# Mutating an antibody Fv against a YlxR domain protein

The starting design is an antibody Fv, made of heavy chain (HC) and light chain (LC) variable domains, set against a YlxR domain-containing protein from [Eubacterium] infirmum. Every structure and outcome here is a model's prediction, with no laboratory measurement behind it.

Target: MSKEKPMRRCIACMESKAQDELFRLVDEGETISFDFTRRKAGRGAYVCKCKDCFDRACNKRAFERVFKRKISQANIEMLRGEFDAKIQV

Starting design: VH: EVQLVESGGGLVQPGRSLRLSCTTSGFTFSDYEMSWFRQAPGKGLEWVGFITIIDFGGTAEYAAFVKGRFTISRDDSRSIAYLQMTSLKPEDTAVYYCSRLNYPYWILLYWGQGTLVTVSS VL: DILMTQTPLSLSVTPGQPASISCKSSQSLVKSNSITWLYWYLQKPGQSPQLLIYEASNRASGVPERFSGSGSGTDFTLKIRRVEAEDVGVYYCMQSLEDPDTFGQGTKVEIK

The predicted pose of the binder on its target:
Amino acid sequence: MSKEKPMRRCIACMESKAQDELFRLVDEGETISFDFTRRKAGRGAYVCKCKDCFDRACNKRAFERVFKRKISQANIEMLRGEFDAKIQV
Amino acid sequence: EVQLVESGGGLVQPGRSLRLSCTTSGFTFSDYEMSWFRQAPGKGLEWVGFITIIDFGGTAEYAAFVKGRFTISRDDSRSIAYLQMTSLKPEDTAVYYCSRLNYPYWILLYWGQGTLVTVSS
Amino acid sequence: DILMTQTPLSLSVTPGQPASISCKSSQSLVKSNSITWLYWYLQKPGQSPQLLIYEASNRASGVPERFSGSGSGTDFTLKIRRVEAEDVGVYYCMQSLEDPDTFGQGTKVEIK
């Protein structure tokens, strides 16, 4: 059997994509954080590696709906900074 | 091809309940979030609420003026979205529309024809 | 909630003449991400709403080029270069920056 990772849906555009086309986020209790190394436990939310998808997810509070809790403005700003830094490379 | 058809409207007395259906076809319903809007006679459009896909919890959000009285649900096996209305008031008299969110721009491209709800004694 | 204010609320236009509709929001519809969460809809008599413009200035598929949207921040404009008989109806601006989505009061466009 293949060792392929299953497809995941981008929370913004709703398209199923290979996981290497997506950034993963996880709920760590106090904060939502990116899981760039795919080593963090728990349920993930996935977003395309594109600014449009990330911005729409933030503006529509898609991460709050998936993780079923409020996400502070400080946490959103931290995620935006990390996203922008990762995309710039 | 994408079709949304609202049904279940009619005349009801204040305080009663009514369930609206949004029957869909021409797309994979389970992939899409659904919104409800309403338009009182001679008035503008108002957002009522929406429901996420099951993969994201199947949760709903509501406008303040209907919160606690209306419930949005979905049946993915039948490709139908529902608007359960309770404790209906004359102010709820409107044409009710369902609409499908279109990605990636989160736009309301597809709307049903609407179903009229009249709340009157 | 974000208040959307349209002016005028009614227009009577001679066929072939331009029309312009203003929409003002109670707060900026642009966040730091440069997306403008402003939309224009047309509701023709007896029909459900149809999308004309998304993100302030992008025409939806199949919308004639005589329709254009412009503006930023809190001030937005829909223009119809030459009004045709099929353009009659009520025009709404809508914001989708924050829940709930909110609409302007509508601008009824009629032919003289």
């Amino acid at each position: 059997m293949s060792k392929e990772k299953p497809m995941r849906r981008c929370i913004a555009c709703m398209e199923s994509k290979a996981q290497d086309e997506l950034f993963r986020l996880v709920d760590e209790g106090e904060t939502i954080s990116f899981d760039f190394t795919r080593r963090k436990a728990g349920r993930g939310a996935y977003v395309c590696k594109c600014k449009d998808c990330f911005d729409r997810a933030c503006n529509k509070r898609a991460f709050e709906r998936v993780f079923k809790r409020k996400i502070s403005q400080a946490n959103i700003e931290m995620l935006r900074g990390e996203f922008d830094a990762k995309i710039q490379v | 091809e994408v079709q949304l058809v609202e049904s279940g409207g009619g005349l009801v007395q204040p305080g009663r309940s009514l369930r609206l259906s949004c029957t869909t076809s021409g797309f994979t319903f389970s992939d899409y979030e659904m919104s409800w809007f309403r338009q009182a006679p001679g008035k503008g459009l108002e957002w009522v609420g929406f429901i996420t896909i099951i993969d994201f919890g199947g949760t709903a959000e509501y406008a303040a003026f209907v919160k606690g009285r209306f419930t949005i649900s979905r049946d993915d096996s039948r490709s139908i979205a529902y608007l359960q209305m309770t404790s209906l008031k004359p102010e709820d008299t409107a044409v009710y529309y369902c609409s499908r969110l279109n990605y990636p721009y989160w736009i309301l491209l597809y709307w049903g024809q609407g179903t009229l709800v009249t709340v009157s004694s | 909630d974000i208040l959307m204010t349209q002016t005028p609320l009614s227009l009577s236009v001679t066929p072939g003449q331009p029309a312009s509709i203003s929409c003002k929001s109670s707060q900026s519809l642009v966040k730091s991400n440069s997306i403008t969460w402003l939309y224009w809809y047309l509701q023709k008599p007896g029909q459900s709403p149809q999308l004309l413009i998304y993100e302030a200035s992008n025409r939806a598929s199949g919308v004639p080029e005589r329709f254009s949207g412009s503006g930023s921040g809190t001030d937005f404009t829909l223009k119809i270069r030459r009004v045709e008989a099929e353009d009659v109806g009520v025009y709404y601006c809508m914001q989708s920056l924050e829940d709930p989505d909110t609409f302007g009061q509508g601008t009824k466009v009629e032919i003289k």

Residues are numbered sequentially along each chain, without an antibody numbering scheme. Antibody residues are labelled HC or LC.

The Fv covers two parts of the target. The first runs from R9 to M14, with a loop between strand residues. Here HC D31 and HC D55 form salt bridges with target R9, while HC I53, HC F56, HC Y103 and HC P104 pack against the largely nonpolar side chains.

The second part is helical and rich in positive charge. LC E55 pairs with target R56, LC D101 with target K60, and LC D99 with target R61 and R65. HC W106 and LC W37 lie against target R56 and K60, and HC F50 against target R65.

Each mutant is built on, and compared with, the baseline: the best design so far.

## 1. LC N33G

LC N33G, in CDR-L1, is predicted to improve binding. The asparagine rests against target D55, whereas glycine hardly reaches it. Its neighbours now engage target N59: LC K31 packs against it and LC S32 makes a backbone hydrogen bond.

Glycine has no side chain and permits unusual backbone angles, so it may let the loop settle against the helix. The gain comes despite the loss of the backbone hydrogen bond from HC Y105 to target R56, and of the salt bridges from LC D99 to target R65 and LC D101 to target K60. This mutant becomes the baseline.

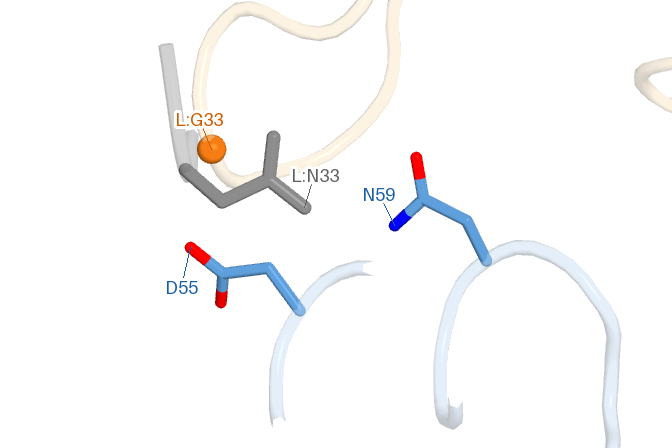
LC N33G beside target D55 and N59, with the old side chain in gray, the new one in orange and target residues in blue. Throughout, dashed lines are the polar contacts of just the one model drawn; the text counts only contacts that most of the models share.

## 2. HC D55F

HC D55F, in CDR-H2, is predicted to be neutral. The aspartate has a salt bridge with target R9 and a backbone hydrogen bond to target R43. Phenylalanine instead packs against target R9, I11 and M14, while HC F50 loses touch with target R65. The new nonpolar contact seems roughly to repay what is lost. The baseline stays.

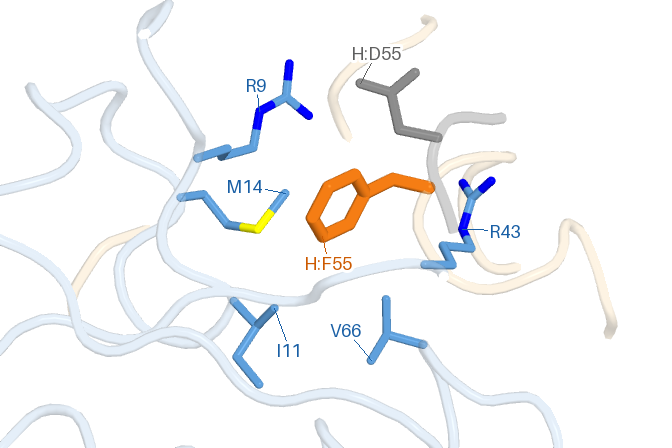
HC D55F with target R9, I11, M14, R43 and V66.

## 3. LC K31R + LC G33D

LC K31R + LC G33D ranks far lower. The model cannot place this mutant with confidence, so there are no new contacts to interpret. In the baseline, LC K31 lies against target N59 and LC G33 is near target D55. An aspartate there could repel that acidic residue or constrain the loop, but its effect cannot be separated from the arginine's. Neither is kept.

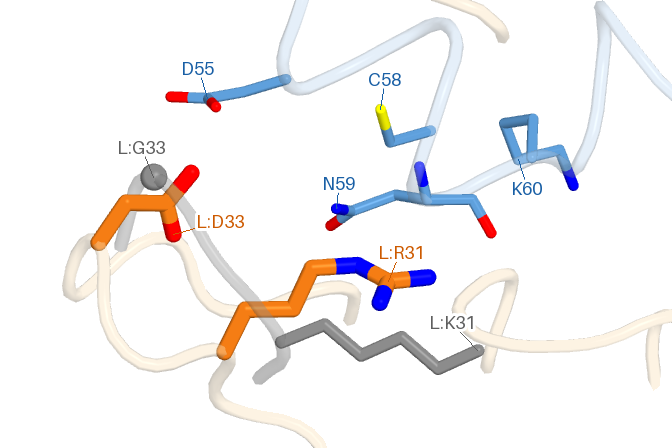
LC K31R + LC G33D laid onto the baseline's pose, with target D55, C58, N59 and K60.

## 4. HC D55F + LC S96N

HC D55F + LC S96N leaves predicted binding about where it was. The phenylalanine again trades polar bonds for packing on target R9, I11 and M14, this time reaching V66 too. However, HC F56 leaves target I11 and HC F50 leaves target R65. In CDR-L3, asparagine preserves the backbone hydrogen bond from LC S96 to target K60 but loses the one made by the serine side chain. Gains and losses appear to balance, and the baseline is unchanged.

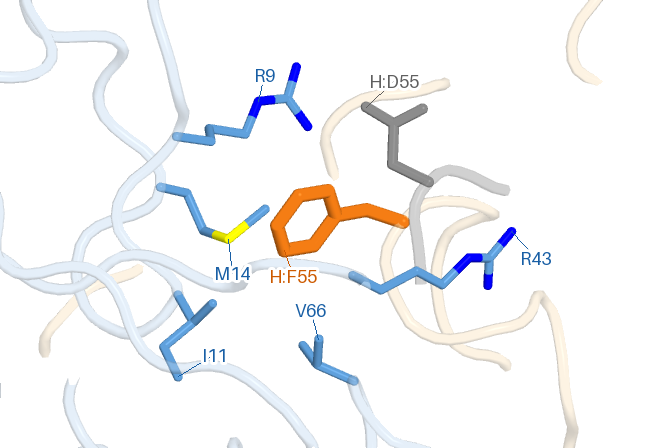
HC D55F with target R9, I11, M14, R43 and V66.

## 5. HC F50M + LC G33L

HC F50M + LC G33L is expected to hurt binding. Methionine in CDR-H2 still packs on target R65, and leucine adds contact with target K51 and D55, so lost contacts do not explain the drop. Leucine may take away the loop freedom that glycine allows, or methionine may support the arginine less well than a flat ring does. Both are dropped.

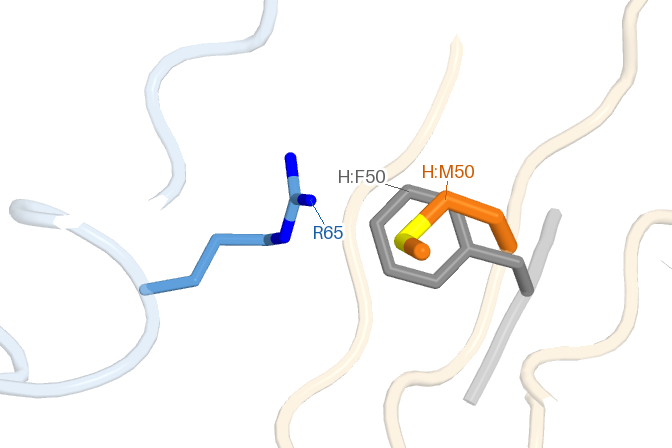
HC F50M next to target R65.

## 6. HC Y103F

HC Y103F, in CDR-H3, ranks level with the baseline. Both rings pack against target C13 and M14, which suggests that the tyrosine hydroxyl contributes little. Elsewhere, HC E33 meets target M14 and HC F56 meets target R9, while HC D55 loses its backbone hydrogen bond to target R43. The tyrosine stays.

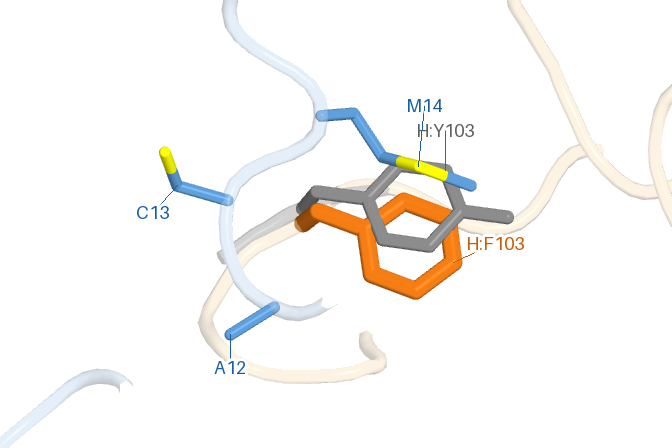
HC Y103F with target A12, C13 and M14.

## 7. HC D55F + HC Y103R

HC D55F + HC Y103R comes out ahead in the prediction. The phenylalanine exchanges the aspartate's polar bonds for packing on target R9 and I11. The arginine keeps the tyrosine's contact with target M14, gives up C13, and brings a positive charge close to target R65. Despite that like charge, R65 gains salt bridges with LC D99 and the framework residue HC E61.

Since HC D55F alone is neutral, the gain probably comes from the arginine or from the pairing, perhaps through those salt bridges. Both mutations enter the baseline.

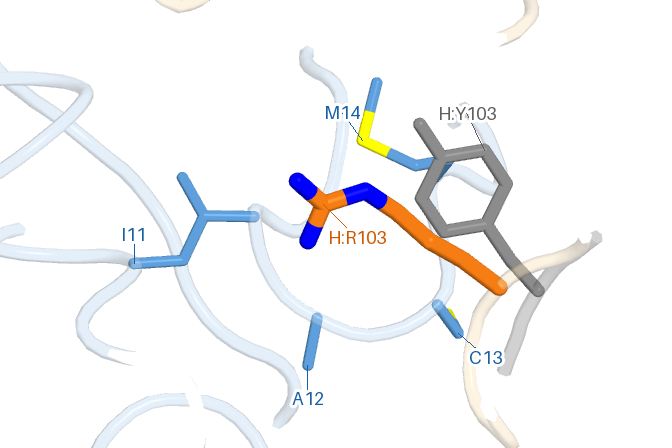
HC Y103R with target I11, A12, C13 and M14.

## 8. LC G33A + LC S96R

LC G33A + LC S96R is predicted to impair binding severely. Alanine touches target D55 and HC W106 gains contact with target A12, but LC S32 loses the backbone hydrogen bond to target N59 that arrived with the glycine. Arginine keeps the backbone bond to target K60, yet replaces the serine's side-chain hydrogen bond with a nearby like charge. A disturbed loop and charge repulsion are both plausible causes. Neither mutation goes forward.

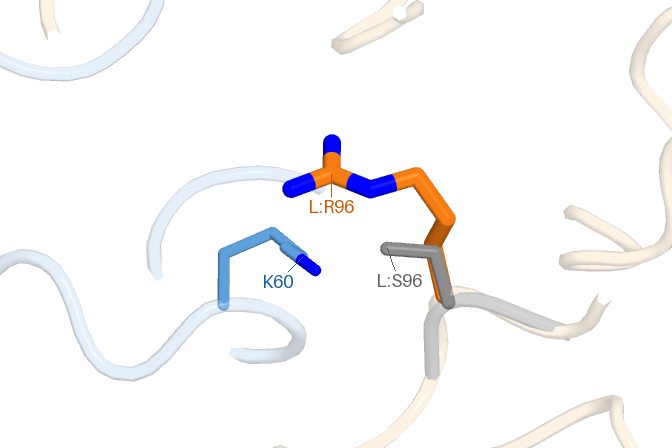
LC S96R next to target K60.

## 9. HC Y105R

HC Y105R, in CDR-H3, makes little difference to predicted binding. Arginine packs against target R56 as the tyrosine does, although the two positive charges are now close, and LC S32 loses a hydrogen bond to target R80. Arginines can stack on each other, and LC E55 may soften the repulsion, which could explain the tolerance. The baseline keeps its tyrosine.

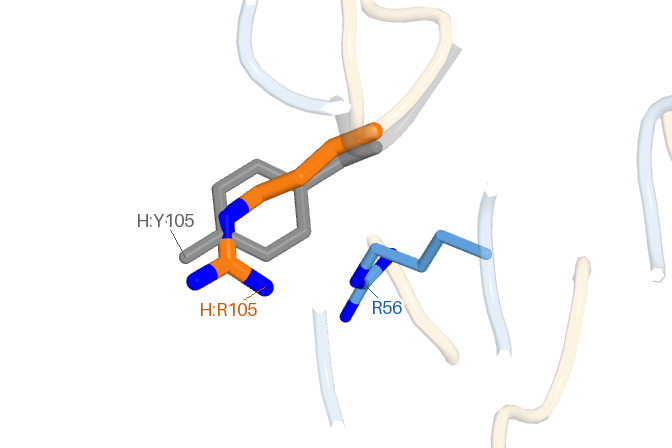
HC Y105R next to target R56.

## 10. HC E33N

HC E33N, in CDR-H1, is predicted to be strongly deleterious. The glutamate makes no consistent contact with the target in the baseline, yet without it the model finds no reliable binding arrangement. Direct contacts cannot account for this. Its negative charge may offset the basic target or help organize the neighbouring loops. The glutamate is retained.

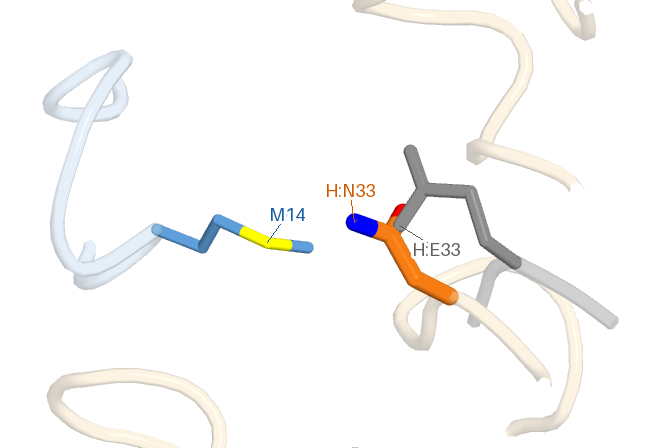
HC E33N near target M14.

## 11. HC F50D + HC W106E

HC F50D + HC W106E falls far behind in the prediction. Both mutations replace aromatic rings with acids near basic target residues, but neither acid forms a salt bridge. Aspartate loses the phenylalanine's contact with target R65, and glutamate merely packs on target K60, as tryptophan does. Target R65 also loses its salt bridges with HC E61 and LC D99.

Opposite charge is apparently a poor substitute for the broad surface of these rings, though the two changes cannot be judged separately. The baseline stands.

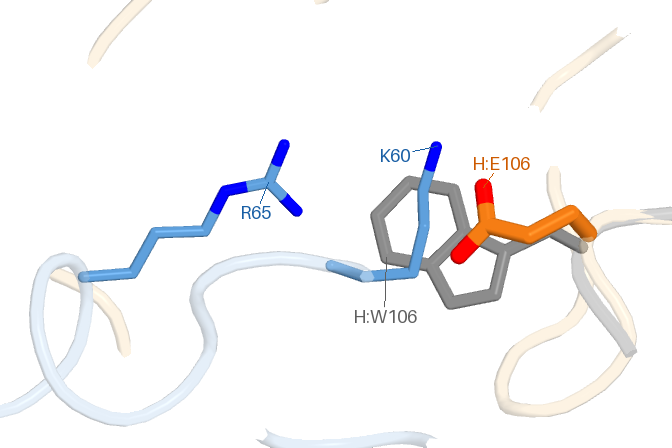
HC W106E with target K60 and R65.

## 12. LC K31S

LC K31S ranks lower. The long lysine side chain lies along target N59, which serine only grazes. The hydrogen bonds from LC S32 and LC W37 to N59 disappear too. New contacts, from HC T52 to target R65, HC F56 to target A62 and HC R103 to the backbone of target A12, do not make up the difference. The lysine seems to hold CDR-L1 in position around N59, and it stays.

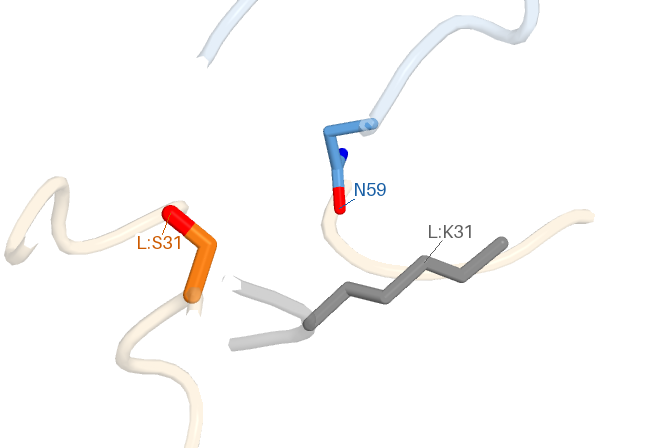
LC K31S next to target N59.

## 13. LC S96N

LC S96N, now on its own, is expected neither to help nor to hurt. As in mutant 4, the backbone hydrogen bond to target K60 survives and the side-chain one goes. The serine hydroxyl therefore looks dispensable when a small, uncharged polar residue replaces it. The baseline is unchanged.

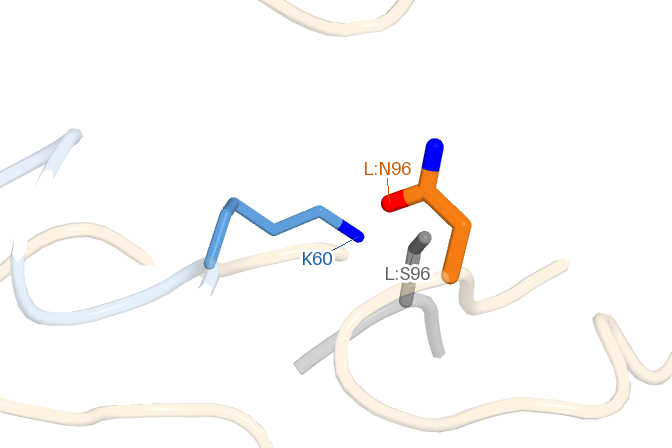
LC S96N next to target K60.

## 14. HC F50S + HC P104Y

HC F50S + HC P104Y ranks much lower, and the model cannot settle on how it sits. In the baseline, HC F50 supports target R65 and HC P104 fits against target C13 and R56. Serine removes a ring, while tyrosine adds bulk and releases proline's constraint on the CDR-H3 backbone. Either could be responsible, and neither is adopted.

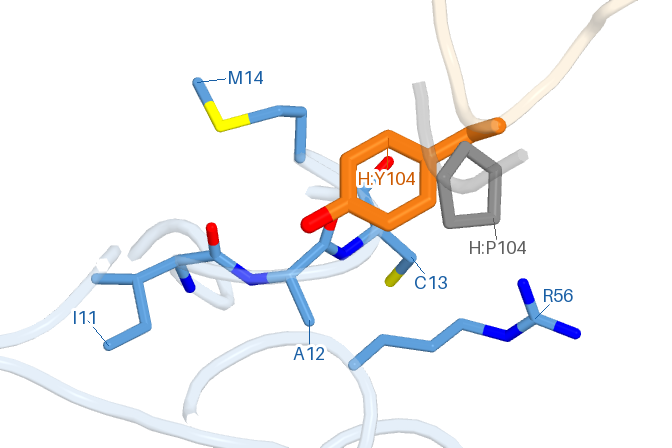
HC P104Y laid onto the baseline's pose, with target I11, A12, C13, M14 and R56.

## 15. HC F55L

HC F55L is predicted to be beneficial. Leucine keeps the phenylalanine's packing on target R9 but gives up I11. Nearby, HC I53 gains contact with target M14, while LC D99 loses its salt bridge with target R61. The smaller side chain may leave its CDR-H2 neighbours more room to fit, although the contacts alone do not establish this. The mutant becomes the baseline.

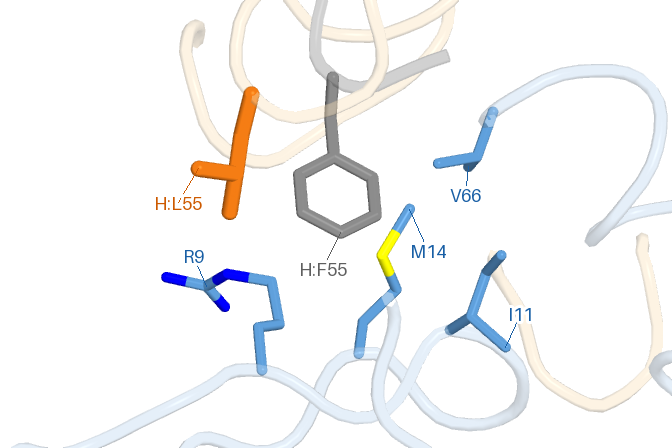
HC F55L with target R9, I11, M14 and V66.

## The resulting design

Mutant 15 is the best design overall. Relative to the start it carries LC N33G + HC D55L + HC Y103R. It ranks far higher than the starting design, and its interface is predicted with confidence.

Final design: VH: EVQLVESGGGLVQPGRSLRLSCTTSGFTFSDYEMSWFRQAPGKGLEWVGFITIILFGGTAEYAAFVKGRFTISRDDSRSIAYLQMTSLKPEDTAVYYCSRLNRPYWILLYWGQGTLVTVSS VL: DILMTQTPLSLSVTPGQPASISCKSSQSLVKSGSITWLYWYLQKPGQSPQLLIYEASNRASGVPERFSGSGSGTDFTLKIRRVEAEDVGVYYCMQSLEDPDTFGQGTKVEIK

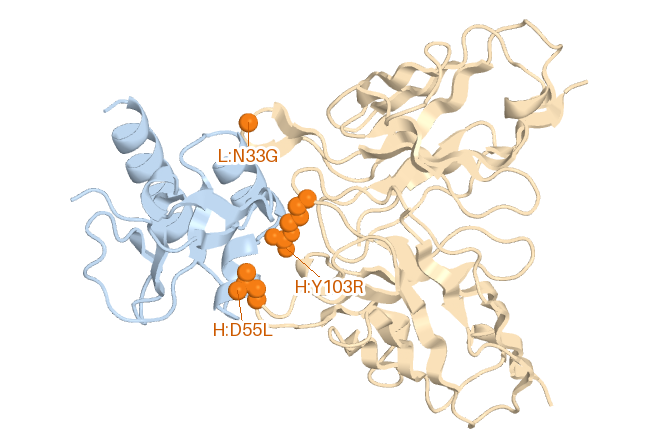
The whole final complex, with the target in pale blue, the Fv in pale orange and the side chains that differ from the start as orange spheres.

## What this target wants from a binder

Around target R9, I11, M14 and V66, the predictions favor hydrophobic cover from HC I53, HC L55 and HC F56, with HC D31 supplying a salt bridge to R9. At HC 55, leucine does better than phenylalanine. Alongside this patch, HC R103 packs on target A12 and M14 and hydrogen bonds to the backbone of target I11, while HC P104 rests on target C13.

On the basic helical surface, the favored designs combine aromatic rings with acids. HC F50 supports target R65, while HC W106 and LC W37 cover target K60. LC E55 pairs with target R56, and HC E61 and LC D99 with target R65. Around target N59, the preferred CDR-L1 has lysine at LC 31, a hydrogen-bonding serine at LC 32 and glycine at LC 33. There is some latitude at HC 105, which accepts arginine, and at LC 96, which accepts asparagine.

The predictions argue most directly against shortening LC K31 to serine or replacing HC E33 with asparagine, even though that glutamate has little direct contact with the target. Evidence from paired mutations also counsels against restoring a side chain at LC 33, placing arginine at LC 96 beside target K60, or replacing HC F50, HC P104 or HC W106.